# A nanobody against an HSF-type DNA-binding domain protein

A phenylalanine projected from a helix of the target into the starting nanobody, where all three CDRs and the framework met it. The target was an HSF-type DNA-binding domain-containing protein from Brassicaceae, possibly a single domain of it. All structures here were modelled, and every effect on binding is a prediction drawn from them, not a measurement.

Target sequence: MLSSFYKNIYNVVDDPSLDQIISWSKSNNSFIVWNLEGLQREVLPKSIEFGKHYLKFMTELKFYGFKRIKGSAQWEFGHEYFVRGQPELLVKMMFKTGMKRIEQLAAIRRAKKKKAKAAKAKAEAEVENRLQQLRI

Starting nanobody: EVQLVESGGGLVQPGGSLTLSCAASGFTVSDYHMAWYRQAPGKKRELVAGIVNERGIFYDDSVKGRFTISRDNAKNSVYLQMNSLRAEDTAVYYCARIPSYKYDPDLGVWGQGTLVTVSS

Co-folded model of the target and the binder:
């Protein structure tokens, strides 16, 4: 089963009663938030995963793979697998987002390992310099 | 420690079949979303199939109807049955555990992979 975030965001975007607050764009693979106050009052309470403030909601969107649509005059977010009428694609969105996250975590681990190796080498060099000073 | 070990790769003729295995340790596979990815020479890693923690299953369109993902909870393993293999299926296949929480410190990484070569 999908994470409840994907199901919940799809359902609120697809709910015509919320269209004055949040709705599909004309492209059918992005959504627009029309009213930030309405979002916080009527939409965010529908799931704990949305947060309580629109800034947290936007952070959560990024975490779950949504991207802000560049050049839009509105608060518009989308993904190639977030498509009106095709909720079955949300599983693909989840796995694609998970793949990128695993790669990002691997890069973070490599960077930490490189930093630790450099710190160990520096510490060993400092010990060797002190030992040379003592020999004289 | 979380570990994934892929096996079952090899050389096979077009139209042939292989079963890939992914043995997991350090966690229970049924508690997580698991996926198979592949990387052909000179290409980026791509999603092949996924299985969610509640029996949801996803296949990439290029393998749908030919590949089957499954798991065996008793062996703590995930499998990829590959039928009707084609030359374009040639790749290193990787098993992965998909992070389910932002702060999961035991996020799975790719295993070392298992090579599948489809050639006459």
């Amino acid at each position: 089963m999908l994470s409840s975030f994907y199901k919940n965001i799809y359902n609120v975007v697809d709910d015509p009663s919320l269209d004055q607050i949040i709705s599909w764009s004309k492209s059918n693979n992005s959504f627009i938030v029309w009213n930030l106050e309405g979002l916080q009052r009527e939409v965010l309470p529908k799931s704990i995963e949305f947060g309580k403030h629109y800034l947290k909601f936007m952070t959560e969107l990024k975490f779950y793979g949504f991207k802000r649509i560049k050049g839009s005059a509105q608060w518009e977010f989308g993904h190639e697998y977030f498509v009106r009428g095709q909720p079955e694609l949300l599983v693909k969105m989840m796995f694609k987002t998970g793949m990128k996250r695993i790669e990002q975590l691997a890069a973070i681990r490599r960077a930490k390992k490189k930093k630790a190796k450099a710190a160990k080498a520096k510490a060993e060099a400092e010990v060797e310099n002190r030992l040379q000073q003592l020999r004289i | 420690e979380v570990q994934l070990v892929e096996s079952g790769g090899g050389l096979v003729q077009p139209g042939g079949s292989l079963t890939l295995s992914c043995a997991a340790s350090g966690f229970t596979v049924s508690d997580y979303h698991m996926a198979w990815y592949r990387q052909a020479p000179g290409k980026k890693r791509e999603l092949v199939a996924g299985i969610v923690n509640e029996r949801g299953i996803f296949y990439d369109d290029s393998v749908k109807g030919r590949f089957t993902i499954s798991r065996d909870n008793a062996k703590n393993s995930v499998y990829l049955q590959m039928n009707s293999l084609r030359a374009e299926d040639t790749a290193v296949y990787y098993c992965a555990r998909i992070p389910s929480y932002k702060y999961d410190p035991d996020l799975g990484v790719w295993g070392q992979g298992t090579l599948v070569t489809v050639s006459s």

Numbering runs sequentially along each chain rather than following an antibody scheme, and residues belong to the binder unless marked as the target's. The phenylalanine was target F95. H33, A35, L47, V52, F58 and I98 surrounded it, and Y37 hydrogen-bonded to its backbone. Salt bridges joined D60 to target K92 and K102 to target E60. Each variant was made from the running best, initially this design, and compared with it.

## The residues around target F95

H33F/G108Y was predicted to weaken binding and was dropped. In CDR1, H33 had rested against target M94 and F95, while G108 in CDR3 had only grazed target I102 and R109. Both mutations added bulk, but the variant could not be placed reliably on the target, so no new contacts were available to explain the loss.

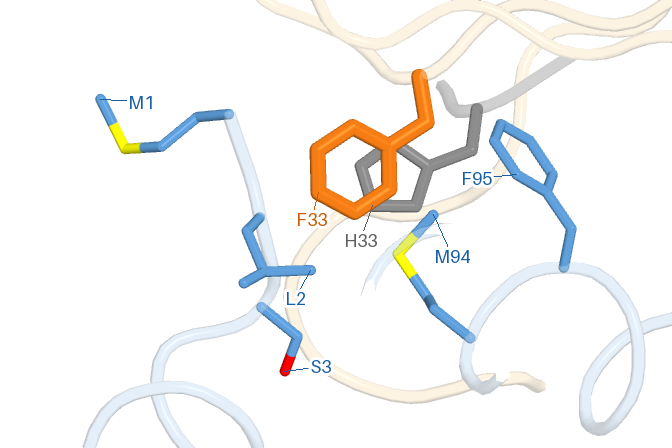
H33F beside target M1, M94 and F95, with the old side chain in gray, the new one in orange and target residues in blue. Dashes in these pictures mark polar contacts in a single prediction; the text follows the consensus of the predictions, so the two can differ.

E54D/I98V left computed binding about the same and was not kept. Each mutation removed one carbon while preserving the side chain's character. In CDR2, D54 only brushed target M1, against which E54 had packed. In CDR3, V98 still reached target F95 and G98, as isoleucine had.

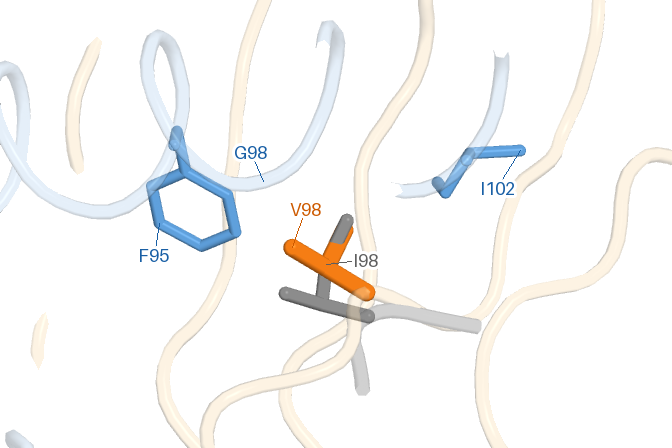
I98V with target F95, G98 and I102.

With H33Y/G50F, computed binding went down, and the starting design remained the running best. G50 in CDR2 had made only glancing contact with target F95, which H33 also touched. Two larger rings may have crowded the space that the target's own ring needed, although without a dependable model of the complex this remained an inference.

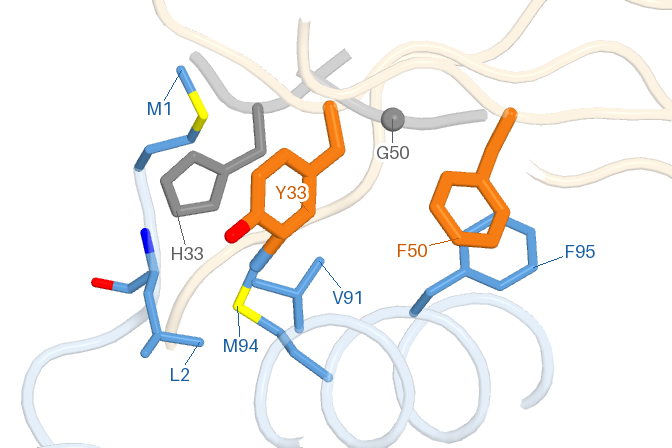
H33Y and G50F with target V91, M94 and F95.

V52L/P105W was predicted to strengthen binding and became the running best. L52 in CDR2 kept valine's contacts with target M1 and F95. In CDR3, P105 had lacked a steady partner, whereas W105 lay against target F63 and R101. A broad indole ring suits both an aromatic neighbour and the flat end of an arginine. That added surface was a plausible source of the gain, though the two mutations were not tested separately.

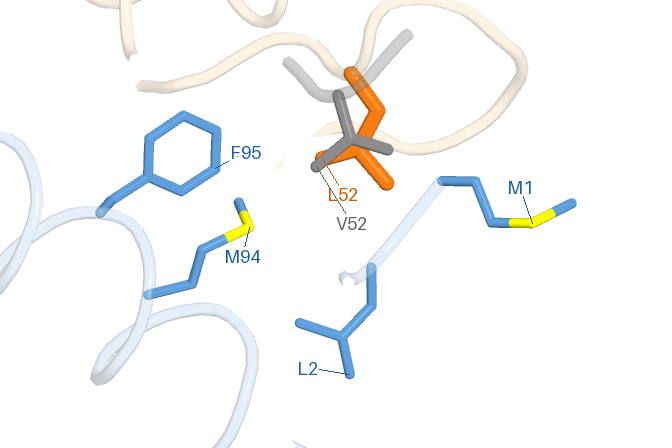
V52L with target M1, L2, M94 and F95.

For H33F/F58D, the modelled interaction got much weaker, and the variant was discarded. In the running best, H33 had hydrogen-bonded to the backbone of target M1 and touched target M1, M94 and F95. F58 in CDR2 had lain against target K92 and F95. Phenylalanine cannot make histidine's side-chain hydrogen bond, and aspartate is a poor partner for a nonpolar ring. Either could have mattered, but no trustworthy bound arrangement emerged to show which.

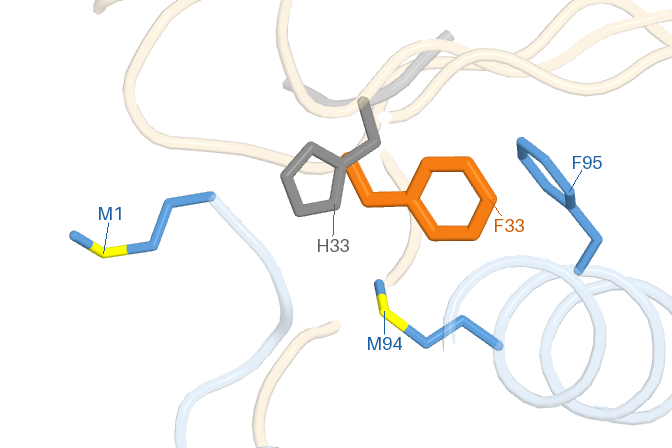
H33F with target M1, M94 and F95.

F58Y alone made no appreciable difference to predicted binding, so the running best stood. Tyrosine met target K92 and F95 just as phenylalanine had. The ring apparently did the same job, and its added hydroxyl gained no hydrogen bond to the target.

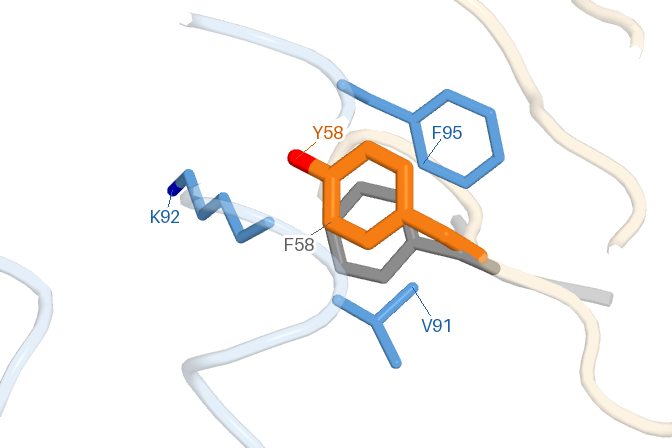
F58Y with target V91, K92 and F95.

## CDR3 along the target helix, and CDR2 at the amino terminus

With I98V alone, computed binding went up, and the mutation was carried forward. I98 had touched only target F95 in the running best, while V98 touched target F95 and G98. Other parts of CDR3 gained contacts too: P99 with target G98, S100 with target M94, and W105 through a backbone hydrogen bond to target R101. The smaller side chain may have let the loop settle closer to the helix. The same mutation had brought no gain alongside E54D, before L52 and W105 were present, so its value seemed to depend on context.

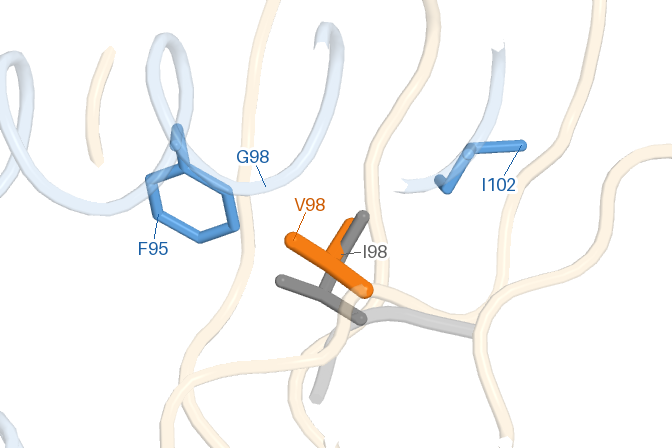
I98V beside target F95, G98 and I102.

S100V/W105D made the modelled interaction weaker and was set aside. V100 kept serine's contact with target M94 and added target S3. D105 formed a salt bridge with target R101, but gave up tryptophan's packing against target F63 and R101 and the backbone hydrogen bond. Neighbouring D106 also lost its own salt bridge to target R101. The new charge pair thus appeared merely to replace an existing one at the cost of packing, although V100 could also have contributed.

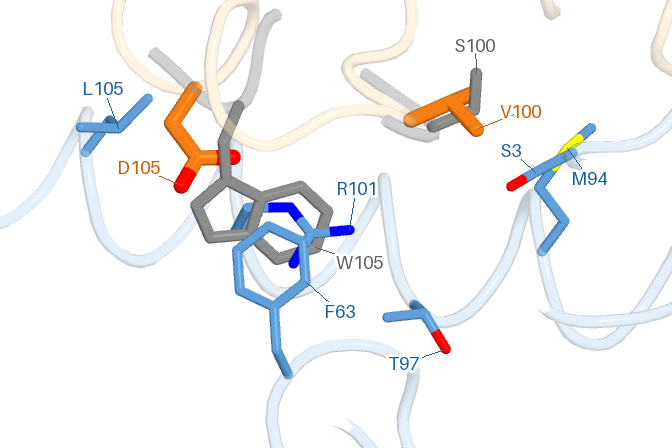
W105D and S100V with target S3, F63, M94 and R101.

Predicted binding held roughly steady with N53S/E54D, which was not adopted. N53 had hydrogen-bonded to the backbone of target M1, and S53 made no lasting contact. D54, however, picked up a hydrogen bond to that backbone and packed against the residue, which E54 had only skimmed. One CDR2 position seemed to compensate for its neighbour.

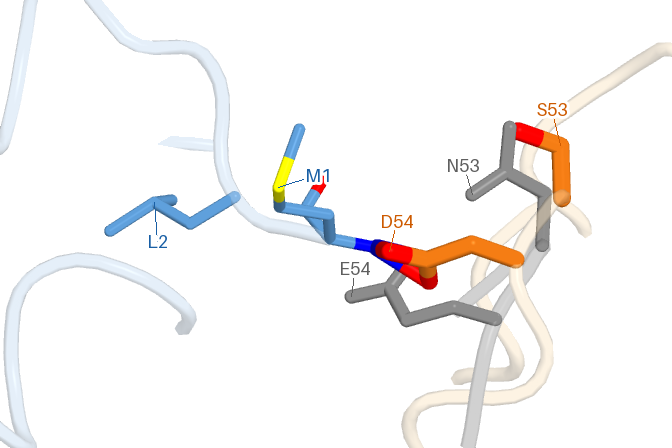
E54D and N53S with target M1 and L2.

W105D/D106G sent computed binding sharply down, leaving the running best unchanged. D105 again exchanged the tryptophan's contacts for a salt bridge with target R101. G106 lost both the salt bridge to target R101 and the backbone hydrogen bond to target R109, which it now scarcely reached. Two adjacent attachment points had changed at once, and glycine may also have loosened the loop. Both variants containing W105D had fared worse, consistent with a need for a large ring there.

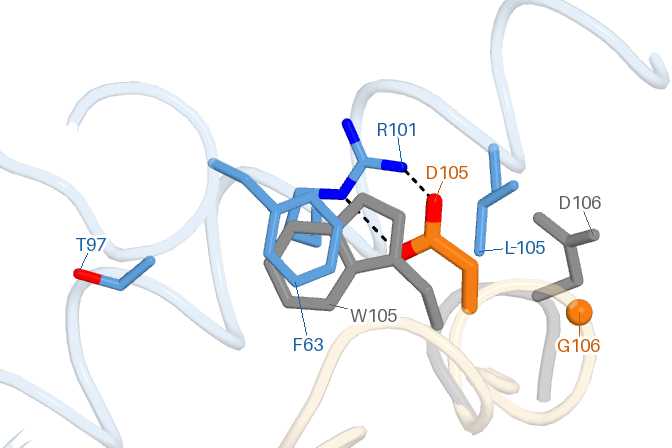
W105D and D106G with target F63, T97, R101 and L105.

## The patches at target E60 and M94

F58Y/K102R made the modelled interaction stronger and became the running best. F58 had by now touched only target K92, and Y58 reached target V91 as well. In CDR3, R102 kept lysine's salt bridge with target E60 and its packing against target F63, but no longer had the close approach to the positive charge of target K56. Arginine spreads its charge over a flat group, which suits a carboxylate beside an aromatic ring. The earlier neutral result for F58Y pointed toward K102R, but it came from a different background and did not settle the credit.

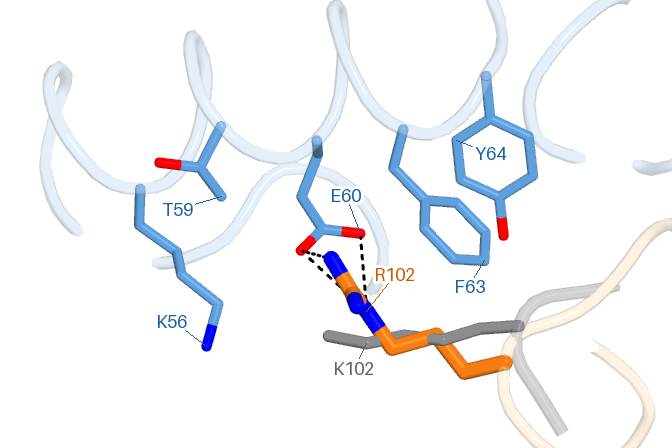
K102R with target K56, E60, F63 and Y64.

H33I/M34N had essentially no effect on computed binding and was not retained. I33 preserved the contacts with target M94 and F95, and L52 gained one with target M94. Position 34 in CDR1 stayed at the fringe of target F95 with either side chain. Histidine's polar ring therefore seemed dispensable for packing on this nonpolar patch.

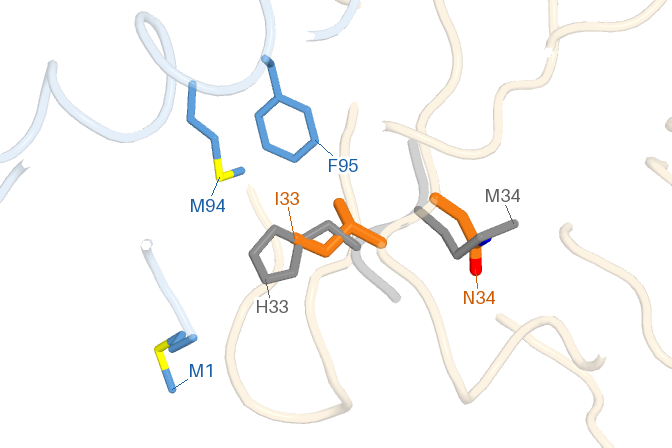
H33I and M34N with target M1, M94 and F95.

H33L/Y101K left the modelled interaction about level, and the running best was unchanged. Leucine also fitted against target M94 and F95. In CDR3, Y101 had rested on target S3, whereas K101 made only faint contact with target S3, F63 and Y64. Elsewhere, Y58 gained target F95 as L52 lost it, and W105 added target T97. These small exchanges apparently balanced out.

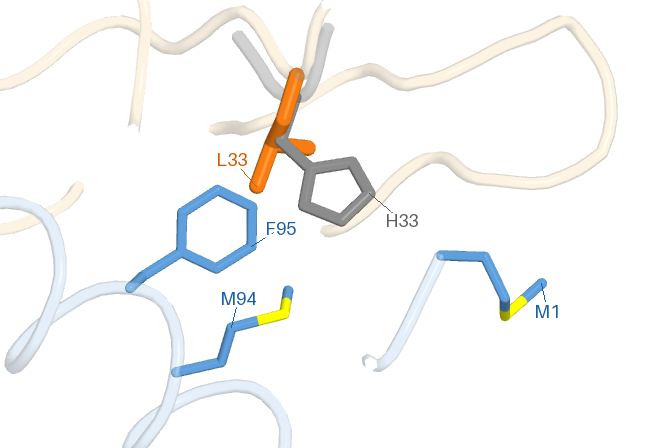
H33L with target M1, M94 and F95.

## The span from target F63 to R109

R102Q/L107D was predicted to weaken binding greatly and was rejected. Neutral Q102 held neither target E60 nor F63, and D107 lost leucine's marginal contacts with target L105 and R109. The losses spread along CDR3: S100 left target M94, and W105 lost both its packing with target F63 and its backbone hydrogen bond to target R101. This suggested that the pair had unseated much of the loop.

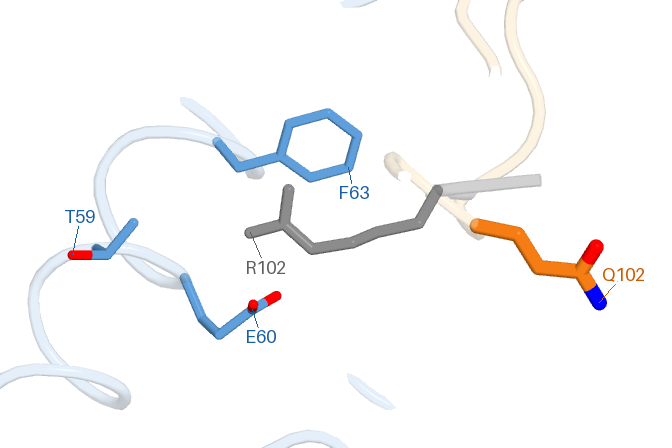
R102Q with target T59, E60 and F63.

With P99L/G108M, computed binding fell steeply, and neither mutation was kept. P99 had nestled against target G98, R101 and I102, while G108 had made a backbone hydrogen bond to target R109. Proline restricts a backbone and glycine permits unusual turns, so replacing them may have altered the shape of CDR3. The variant's placement was too uncertain to confirm this, as it had been when G108Y was tried with H33F.

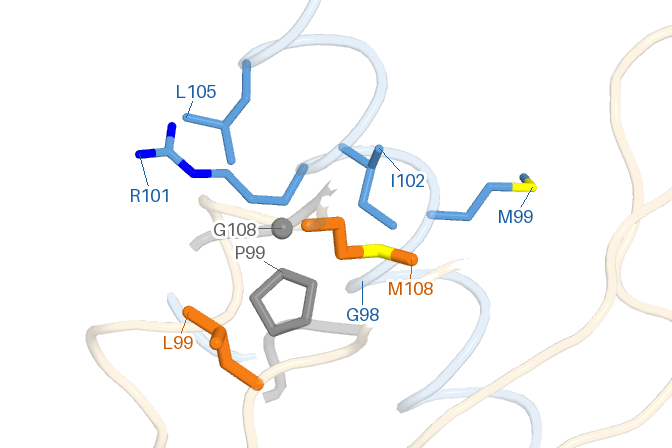
P99L and G108M, with the variant laid onto the earlier design's pose, beside target G98, R101, I102 and L105.

R102F alone made the modelled interaction much weaker, so arginine stayed. F102 packed against target T59, E60, F63 and Y64 and made a backbone hydrogen bond to target Y64. E54 and R55 gained hydrogen bonds to the backbone of target M1, and Y58 reached target F95. Yet the salt bridge to target E60 was gone, as were the contact of S100 with target M94 and two links to target R101: the W105 hydrogen bond and the D106 salt bridge. This single mutation showed the importance of position 102, where a positive charge probably helped hold the loop in a way that extra packing could not.

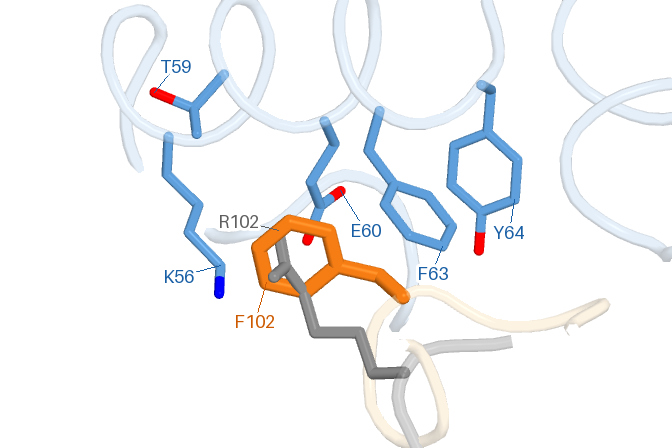
R102F with target T59, E60, F63 and Y64.

A35Y/R102I lowered computed binding and was not carried forward. I102 touched target E60 and F63 and made a backbone hydrogen bond to target Y64, but could not form the salt bridge. In CDR1, Y35 extended beyond alanine's contact with target F95 to target G98 and I102. Around it, Y37 gained target I102 and L47 gained target M99, but H33 lost target F95, Y37 lost its hydrogen bond, and Y58 lost target V91. R45 also came near the like charge of target R110. The missing salt bridge, the rearranged pocket or both could have caused the decline.

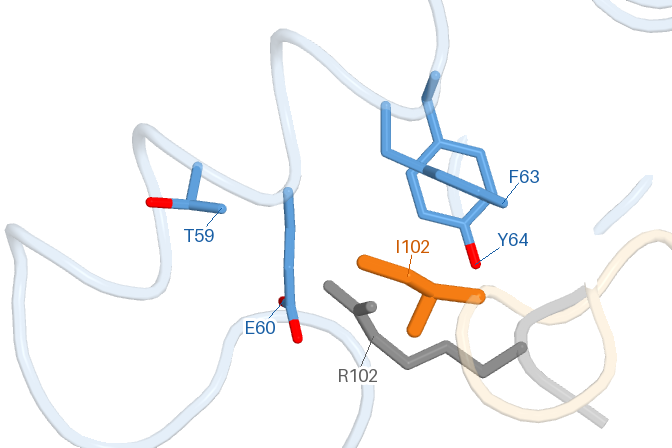
R102I with target T59, E60, F63 and Y64.

Y101S/D106G produced no clear change in predicted binding and did not replace the running best. S101 traded packing on target S3 for light contact with target S3, E49, F63 and Y64. G106 lost the salt bridge to target R101 but kept the backbone hydrogen bond to target R109. H33 gained packing and a hydrogen bond at target M1, and R102 gained a backbone hydrogen bond to target Y64, while L52 lost target M1 and Y58 lost target V91. With W105 still present, the D106 salt bridge appeared expendable.

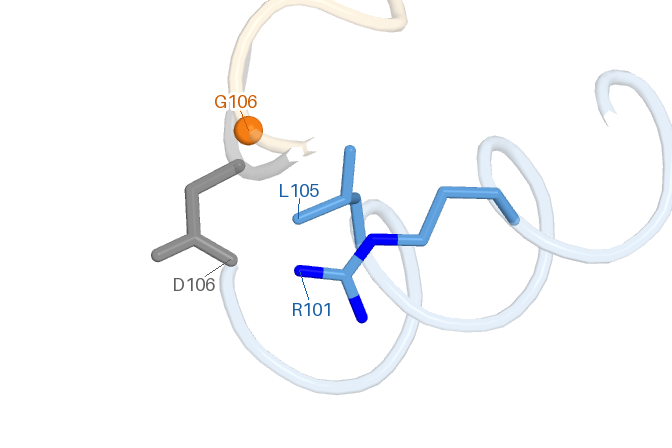
D106G with target R101 and L105.

## The whole interface

The best design overall was V52L/F58Y/I98V/K102R/P105W. Its predicted binding was far stronger than that of the starting nanobody, and its interface was modelled with moderate confidence.

Final nanobody: EVQLVESGGGLVQPGGSLTLSCAASGFTVSDYHMAWYRQAPGKKRELVAGILNERGIYYDDSVKGRFTISRDNAKNSVYLQMNSLRAEDTAVYYCARVPSYRYDWDLGVWGQGTLVTVSS

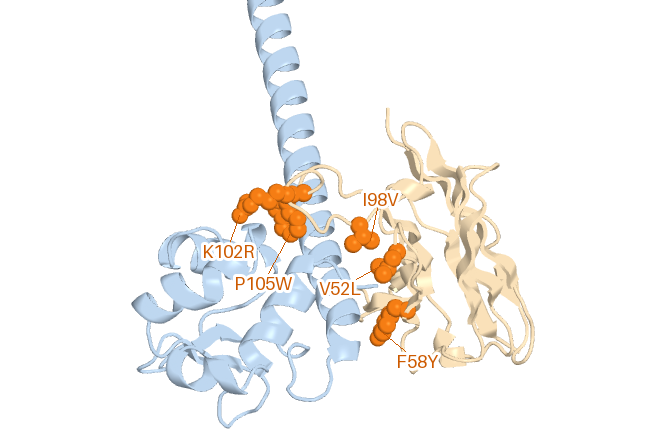
The whole final complex, with the target in pale blue, the binder in pale orange and the side chains that differ from the start as orange spheres.

The predictions favored a largely nonpolar pocket around target F95, built from H33, A35, L47, L52 and V98, with Y37 bonding to the target backbone. Position 33 accepted histidine, isoleucine or leucine. Beside the pocket, an aromatic residue at 58 and the acidic D60 met target K92, while framework W110 covered target M99, I102 and E103. Positions 37, 47, 60 and 110 were never varied, so their roles rested on contacts alone.

In CDR3, the predictions favored a compact valine at 98, a positive side chain at 102 facing target E60 (arginine in the best design), and tryptophan at 105 against target F63 and R101. Positions 53, 54 and 101 were more forgiving. The clearest thing to avoid was an uncharged residue at 102. On the less direct evidence of paired mutations, the predictions also disfavored aspartate at 58 or 105, phenylalanine or tyrosine at 33, bulky residues at 35, 50 or 108, and loss of the proline at 99.